# Tuning a nanobody against 7,8-dihydroneopterin aldolase

The target is 7,8-dihydroneopterin aldolase from Lentisphaerota.

Target sequence: MDKIFIRNLELRTIIGLYEQERTAKQALIFNLELHGDFSRAGRTDTLDHSVNYREVEEKVIALVESSSFRLLEALAEAVATLCLSFEEVSSVKVMIDKPAAALRADSIALEIERHR

Starting nanobody (both chains numbered sequentially): EVQLVESGGGLVQPGGSLRLSCAASGFTSDFFYMAWFRQAPGKEREGVSGITNFLGMTYYADSVKGRFTISSDNAKNTVYLQMNSLRPEDTAVYYCARSERVFLYDFDESDFDYWGKGTLVTVSS

Computed backbone of the complex, before any changes:
Amino acid sequence: MDKIFIRNLELRTIIGLYEQERTAKQALIFNLELHGDFSRAGRTDTLDHSVNYREVEEKVIALVESSSFRLLEALAEAVATLCLSFEEVSSVKVMIDKPAAALRADSIALEIERHR
Amino acid sequence: EVQLVESGGGLVQPGGSLRLSCAASGFTSDFFYMAWFRQAPGKEREGVSGITNFLGMTYYADSVKGRFTISSDNAKNTVYLQMNSLRPEDTAVYYCARSERVFLYDFDESDFDYWGKGTLVTVSS
């Protein structure tokens, strides 16, 4: 499986259970791996059999910035579902860092992997 | 101009079924949440069911789980509520509502920006 990485995408959204988290956006850092077979696009120098990673990024930004999930798990599921809606993506790995959740660590992060 | 239009209400006997439709027009958001609310005579309006567009993530109030099914047809910009095994206590005006936010938890009126005019459902012998 070939991979396209969208690295260190910083987005702000409402996330968390606490009252102050429900009213103010927090920064989250996303790392996405889009998995697929992109060999045909590579051989033909055409986008027809690859994923439009710009469109994926644009839609992920729109989804996350309009969201107000309580749990990182729910947000990650939504992002994974969106990525898999691109038919060229056969599986996706989504990692979300929530720095504000950490006490003495750099961040608390969740990583999930979902398959078509 | 943005608009939500409900249809499909009517009179039905207990145990019967109805399908409500909510047609949306004029909206441009990529991601949004659609919901059905209902208001019975003398009661406050309550959330019934909701769905994220595109993602297919759904919510149901406990009182309707297993009997009602929400779905969407994104090509028609329409959300449906299939109501089965209807009871007299389901009698209400049903409202379609839309939020420009995406969420999964239960919700109330203040979460929604746009509302339809409602369609009456009467469940009676």
């Amino acid at each position: 499986m070939d991979k396209i990485f969208i690295r260190n995408l910083e987005l702000r959204t409402i996330i968390g259970l606490y009252e102050q988290e429900r009213t103010a956006k927090q920064a989250l850092i996303f790392n996405l791996e889009l998995h697929g077979d992109f060999s045909r696009a590579g051989r033909t120098d055409t986008l027809d059999h690859s994923v439009n990673y710009r469109e994926v990024e644009e839609k992920v930004i729109a989804l996350v910035e309009s969201s107000s999930f309580r749990l990182l798990e729910a947000l990650a599921e939504a992002v994974a579902t969106l990525c898999l809606s691109f038919e060229e993506v056969s599986s996706v790995k989504v990692m979300i860092d929530k720095p504000a959740a950490a006490l003495r660590a750099d961040s608390i992060a969740l990583e999930i992997e979902r398959h078509r | 101009e943005v608009q939500l239009v409900e249809s499909g209400g009517g009179l039905v006997q207990p145990g019967g079924s109805l399908r409500l439709s909510c047609a949306a027009s004029g909206f441009t958001s990529d991601f949004f949440y659609m919901a059905w609310f209902r208001q019975a005579p003398g009661k406050e309006r309550e959330g019934v069911s909701g769905i994220t567009n595109f993602l297919g993530m759904t919510y149901y109030a406990d009182s309707v789980k297993g009997r009602f099914t929400i779905s969407s047809d994104n090509a028609k910009n329409t959300v449906y509520l299939q109501m089965n095994s209807l009871r007299p206590e389901d009698t209400a005006v049903y409202y379609c509502a839309r939020s420009e936010r995406v969420f999964l938890y239960d919700f109330d009126e203040s979460d929604f920006d746009y509302w339809g005019k409602g369609t009456l459902v009467t469940v009676s012998s």

Every structure here is computed, and every verdict rests on predicted interface scores, not measured affinities.

## The binder's CDR loops

Problem: What do Phe31→Trp in CDR1 and Arg101→Lys, Val102→Gln and Leu104→Val in CDR3 do for the nanobody?

Solution: The variant is inferior by the score, so the start remains the running best. Neither docks convincingly, leaving no contacts to explain the difference.

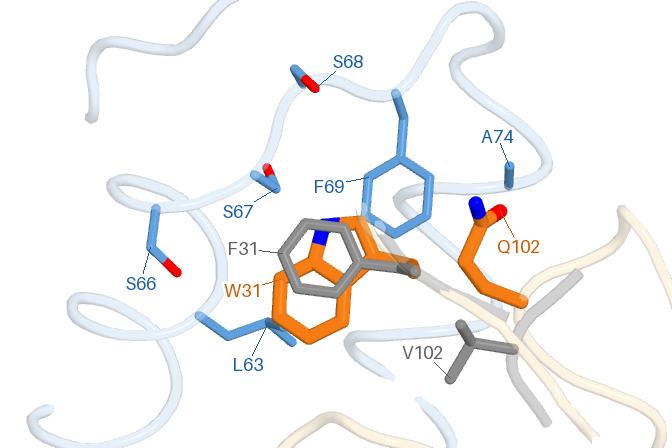
Phe31→Trp and Val102→Gln near target Leu63 and Phe69, with old side chains gray, new ones orange and target residues blue. These views use one predicted model apiece and draw its polar contacts as dashes; the text follows the consensus of the predictions, so the two can differ.

Problem: How do Asp30→Glu, Arg101→Leu and Val102→Ile fare?

Solution: They underperform in silico and are dropped. A longer acid and a greasier CDR3 leave the pose uncertain.

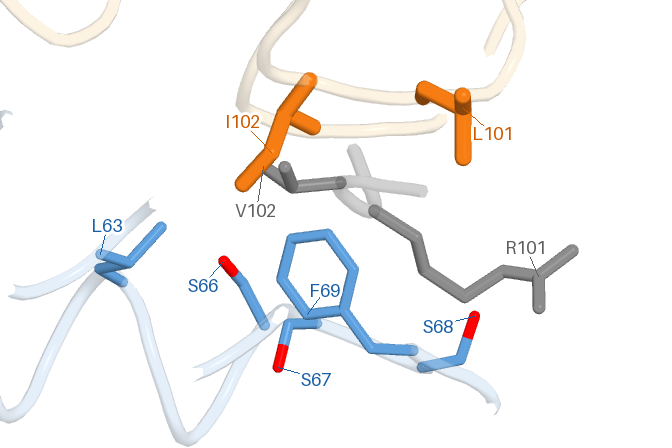
Val102→Ile and Arg101→Leu near target Ser66 through Phe69.

Problem: What about Met57→Arg in CDR2 with Leu104→Thr?

Solution: The pair is expected to hurt, and the start stays. Both positions become more polar, without a reliable pose emerging.

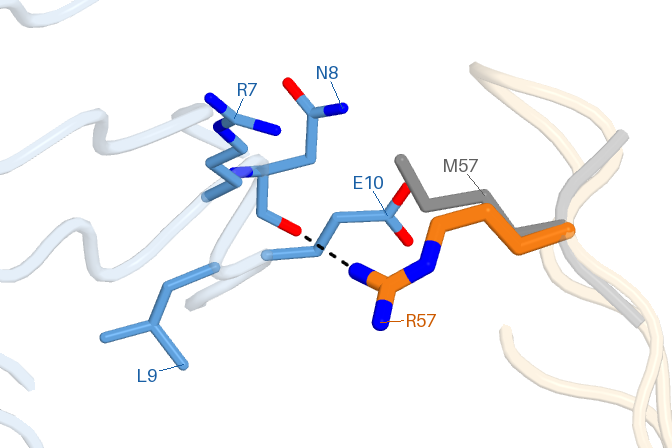
Met57→Arg near target Arg7 through Glu10.

Problem: Where do Asp30→Leu, Arg101→Gln, Val102→Arg and Tyr105→Ala lead?

Solution: To an inferior score, so none is kept. The set removes an acid and shifts a positive charge along CDR3, but docking remains too uncertain to interpret.

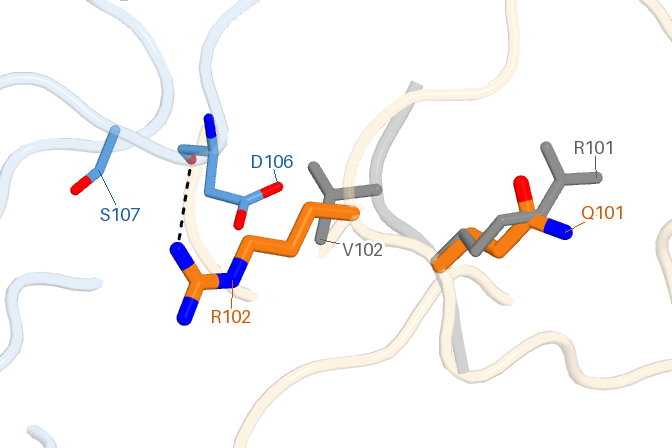
Val102→Arg and Arg101→Gln near target Asp106 and Ser107.

Problem: What happens with Val102→Ile, Phe103→Gly and Leu104→Thr?

Solution: This variant underperforms the start in silico and is set aside. CDR3 sheds bulk overall, with no dependable placement on the target.

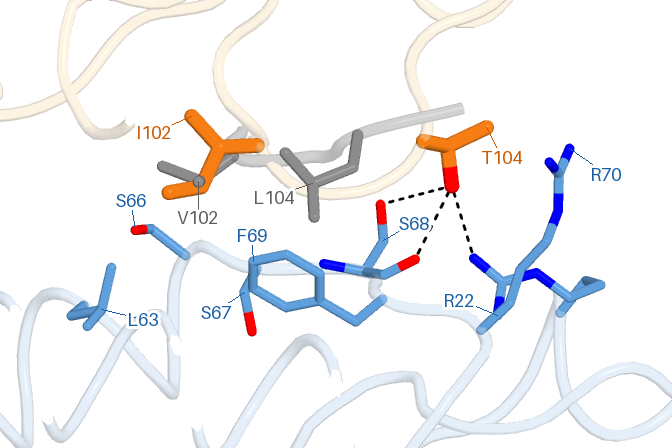
Val102→Ile and Leu104→Thr near target Arg22 and Ser66 through Arg70.

Problem: And if Phe103→Gly and Leu104→Thr come with Asp30→Glu?

Solution: The trio is superior by the score and becomes the running best. A credible pose appears. Binder Glu30 forms a salt bridge with Lys59 on a target helix, Thr104 hydrogen-bonds to target Arg22 and the Ser68 backbone, and Gly103 grazes target Ser68 and Phe69. Glutamate's reach and threonine's hydroxyl plausibly suit these polar partners, but each mutation has also appeared in a losing set, so the combination gets the credit.

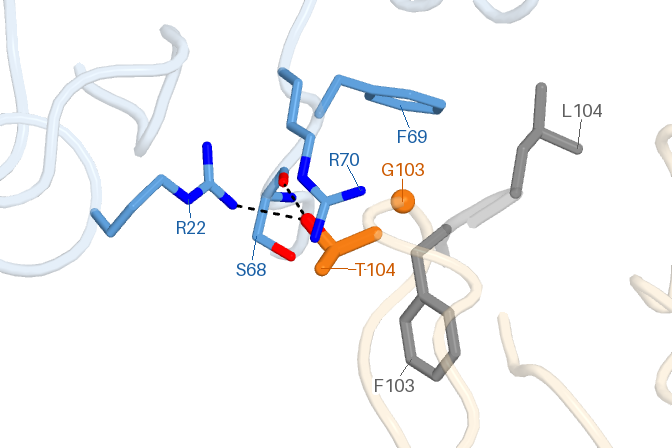
Leu104→Thr and Phe103→Gly near target Arg22, Ser68 and Arg70.

## Around the target's Phe69 loop

Problem: What comes of Thr52→Met in CDR2 and Val102→Ile in CDR3?

Solution: They are expected to help, and both carry forward. Binder Thr52 had no stable partner, whereas the longer, nonpolar methionine rests against target Phe69. Ile102 keeps valine's Phe69 contact and backbone hydrogen bonds to target Ser66 and Ser68, and also reaches Leu63, which binder Phe54 lets go. Better coverage of this hydrophobic patch may explain the gain.

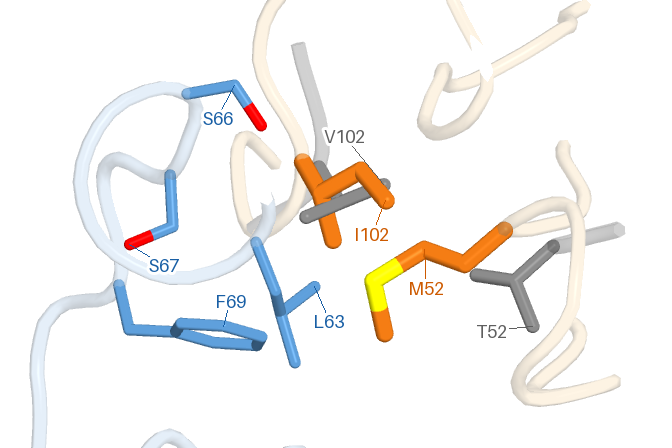
Val102→Ile and Thr52→Met near target Leu63 and Phe69.

Problem: How do Gly103→Gln, Tyr105→Leu and Asp106→Ser change CDR3?

Solution: They underperform in silico and are discarded. Binder Gln103 gains a hydrogen bond to target Ser68, but Thr104 loses its own. Leu105 gives up tyrosine's packing against target Phe69, and neutral Ser106 forfeits the salt bridge to target Arg70. The losses apparently outweigh the gain.

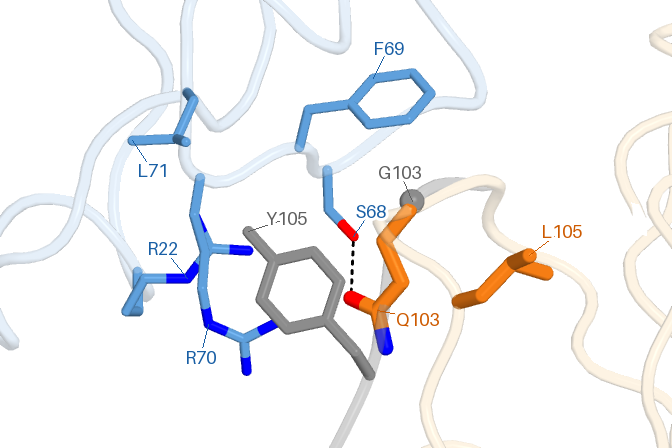
Gly103→Gln and Tyr105→Leu near target Ser68, Phe69 and Arg70.

Problem: What is the effect of Met52→Trp, Gly103→Asp and Tyr105→Leu?

Solution: The result is far inferior by the score, so the running best stands. All three binder positions had touched target Phe69, and now the pose is unreliable. A bulky indole or a new charge could disturb that patch, though neither is tested alone.

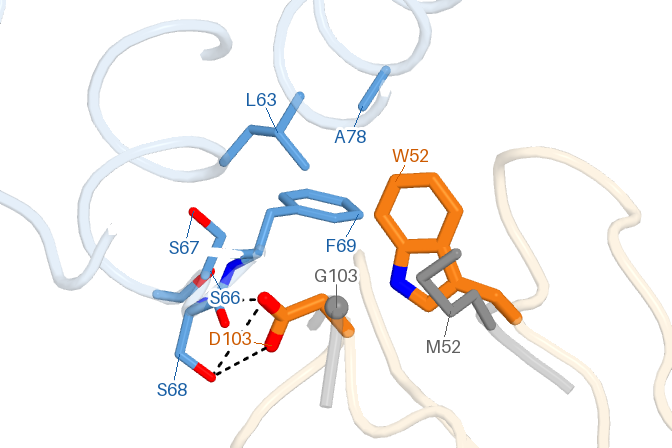
Met52→Trp and Gly103→Asp near target Ser68, Phe69 and Ala78.

Problem: How does the design respond to Leu55→Arg, Ile102→Asp and Tyr105→Asn?

Solution: They are expected to hurt badly and are not kept. Binder Leu55 had lain against target Ala78 and Thr81, Ile102 against Leu63 and Phe69, and Tyr105 against Phe69. Convincing docking disappears, perhaps because charged and polar groups are costly to bury on this largely nonpolar surface.

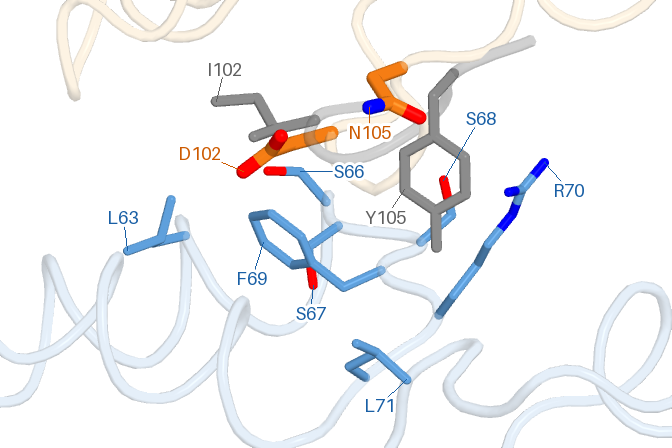
Ile102→Asp and Tyr105→Asn near target Leu63 and Phe69.

## The target's helical face and the binder's rim

Problem: What do Ser29→Phe, Phe54→Ile, Arg101→Lys and Ile102→Leu bring?

Solution: They underperform by a wide margin in silico and are dropped. Binder Ser29 had been free, Phe54 had met target Leu82 and Ser85, and Arg101 had leaned on target Ser68. No trustworthy pose remains. Leucine lacks the beta branch of isoleucine and valine, which may support the backbone pairing at 102, but any of the four could contribute.

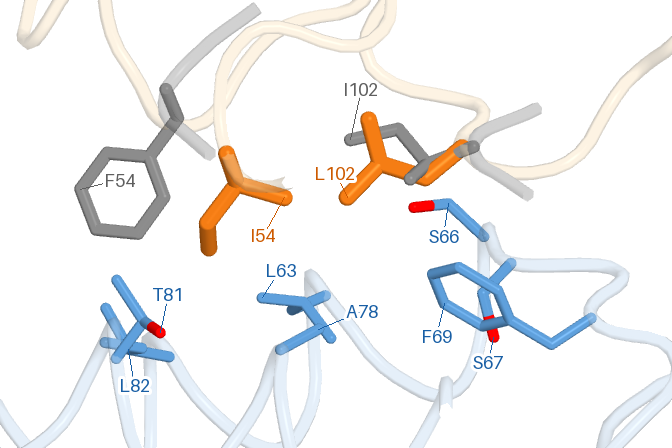
Ile102→Leu and Phe54→Ile near target Leu63, Phe69 and Leu82.

Problem: What if Phe54→Ile comes with Ser29→Asn, Ser99→Ala and Arg101→Leu?

Solution: This set outperforms the running best in silico and replaces it. Binder Ile54 nestles among target Leu63, Ala78 and Leu82, a natural setting for a compact hydrocarbon. Asn29 adds a hydrogen bond to target Ser66, Leu101 covers both Ser66 and Ser68, and Ala99, like serine, stays unengaged.

Neighbors shift too. Binder Leu55 trades target Thr81 for Phe69 and Glu77, Ile102 leaves Phe69, and Thr104 exchanges its Ser68 hydrogen bond for packing on Arg70. No single mutation can claim the gain.

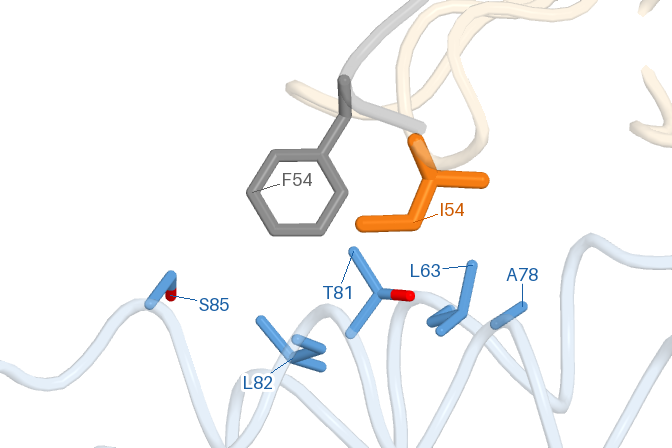
Phe54→Ile near target Leu63, Ala78 and Leu82.

Problem: How do Tyr33→Phe in CDR1 and Tyr105→Gly and Phe107→Leu in CDR3 compare?

Solution: They are about level by the score, so the running best stays. Binder positions 33 and 107 have no lasting contacts either way, and Gly105 loses only a faint touch on target Ser68. Thr104 swaps packing on target Arg70 for a backbone hydrogen bond to it.

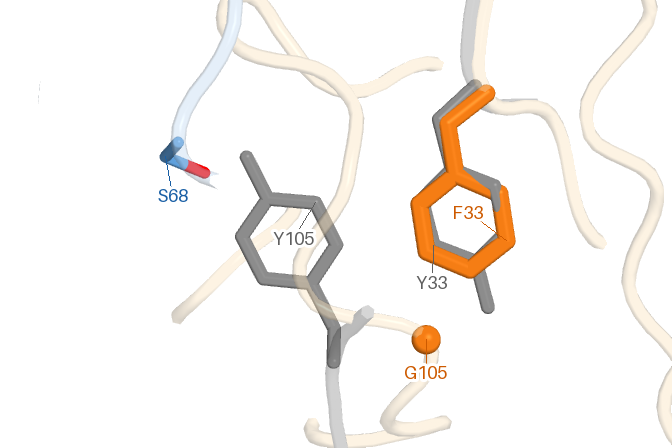
Tyr105→Gly and Tyr33→Phe, with target Ser68.

Problem: What follows from Met57→Arg in CDR2 and Glu100→Lys and Asp111→Asn in CDR3?

Solution: They are expected to help and are kept. The binder grows more positive, yet none of the new side chains holds the target, and Glu100's slight contact with target Ser66 disappears. Elsewhere, binder Asn29 gains a hydrogen bond to the target's Ala62 backbone and Ile102 meets Ser66, while Leu55 leaves Phe69 and Thr104 stops packing on Arg70. Any benefit seems indirect.

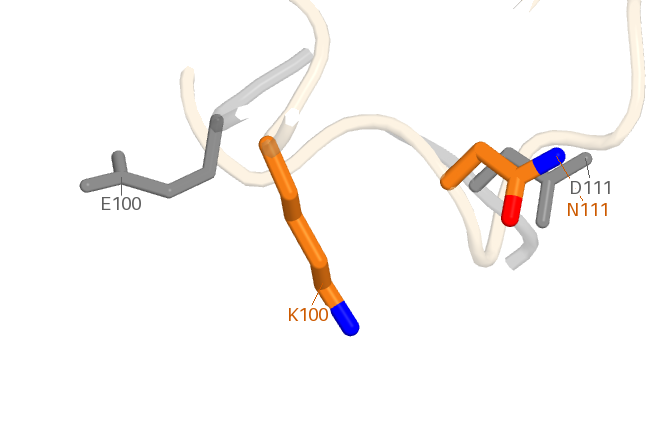
Glu100→Lys and Asp111→Asn, with no target residue close enough to draw.

Problem: What about Glu30→Arg, Leu55→Arg and Tyr105→Leu?

Solution: The variant is far inferior by the score and is discarded. Binder Glu30 had paired with target Lys59, Leu55 had rested on Glu77 and Ala78, and Tyr105 had only brushed Phe69. The pose becomes uncertain. Arg30 would face a like charge, and Arg55 may fit leucine's spot poorly despite the nearby target glutamate.

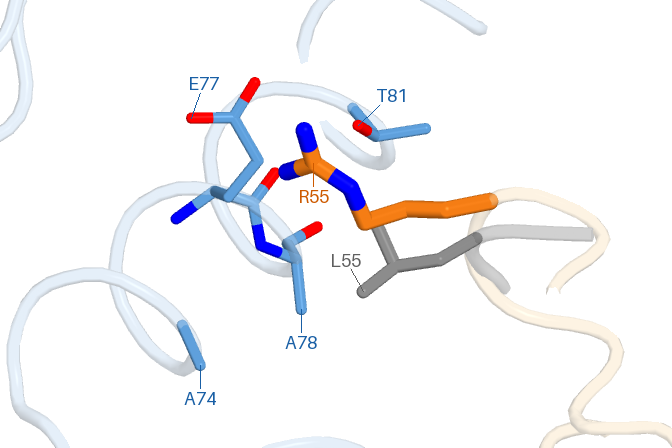
Leu55→Arg near target Glu77, Ala78 and Thr81.

Problem: On this background, what do Tyr33→Phe, Tyr105→Gly and Phe107→Leu do?

Solution: Now they outperform the running best in silico and are adopted. Binder positions 33 and 107 remain unengaged, Gly105 drops a marginal contact with target Phe69, and Ile102 stops packing on target Ser66. The contacts do not explain the gain. This same step was neutral earlier, so its value may depend on the surrounding sequence.

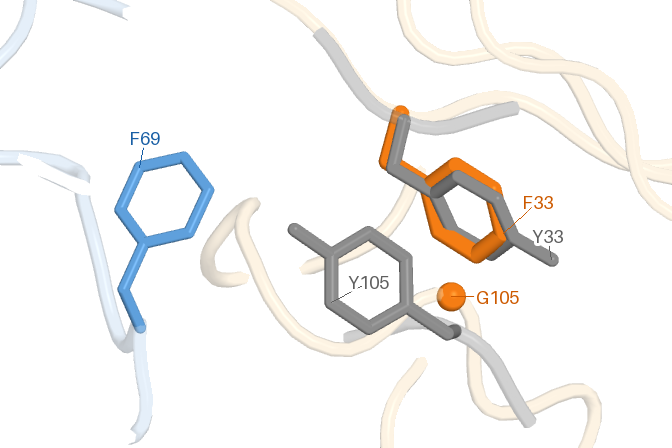
Tyr105→Gly and Tyr33→Phe, with target Phe69.

## The whole interface

That design is the overall best, far superior to the start by the score and with a confidently predicted interface.

Final sequence: EVQLVESGGGLVQPGGSLRLSCAASGFTNEFFFMAWFRQAPGKEREGVSGIMNILGRTYYADSVKGRFTISSDNAKNTVYLQMNSLRPEDTAVYYCARAKLIGTGDLDESNFDYWGKGTLVTVSS

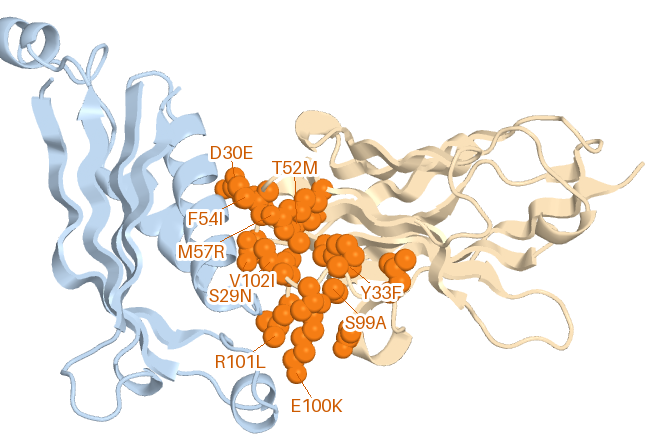
The final complex, with the target pale blue, the binder pale orange and side chains that differ from the start as orange spheres.

The predictions favor hydrophobic coverage of the target's helices. Binder Phe31 covers target Lys59, Ala62, Leu63 and Leu82, Ile54 meets Leu63, Ala78 and Leu82, and Leu55 rests on Glu77 and Ala78. Alongside, they favor an acid at binder position 30 for target Lys59 and an amide at 29 for Ser66 and the Ala62 backbone.

Along the target's loop, they favor a flexible nonpolar Met52 against Phe69 and a beta-branched Ile102 whose backbone pairs with Ser66 and Ser68. Binder Leu101 packs against those serines, a small Gly103 follows, and Thr104 lies against target Ser68 and Arg70.

They disfavor sets that reverse the binder's charge at 30, put charge at 55 or 102, or add bulk at 52 and 103. Since the mutations always come in groups, these are preferences for combinations, with no position tested alone.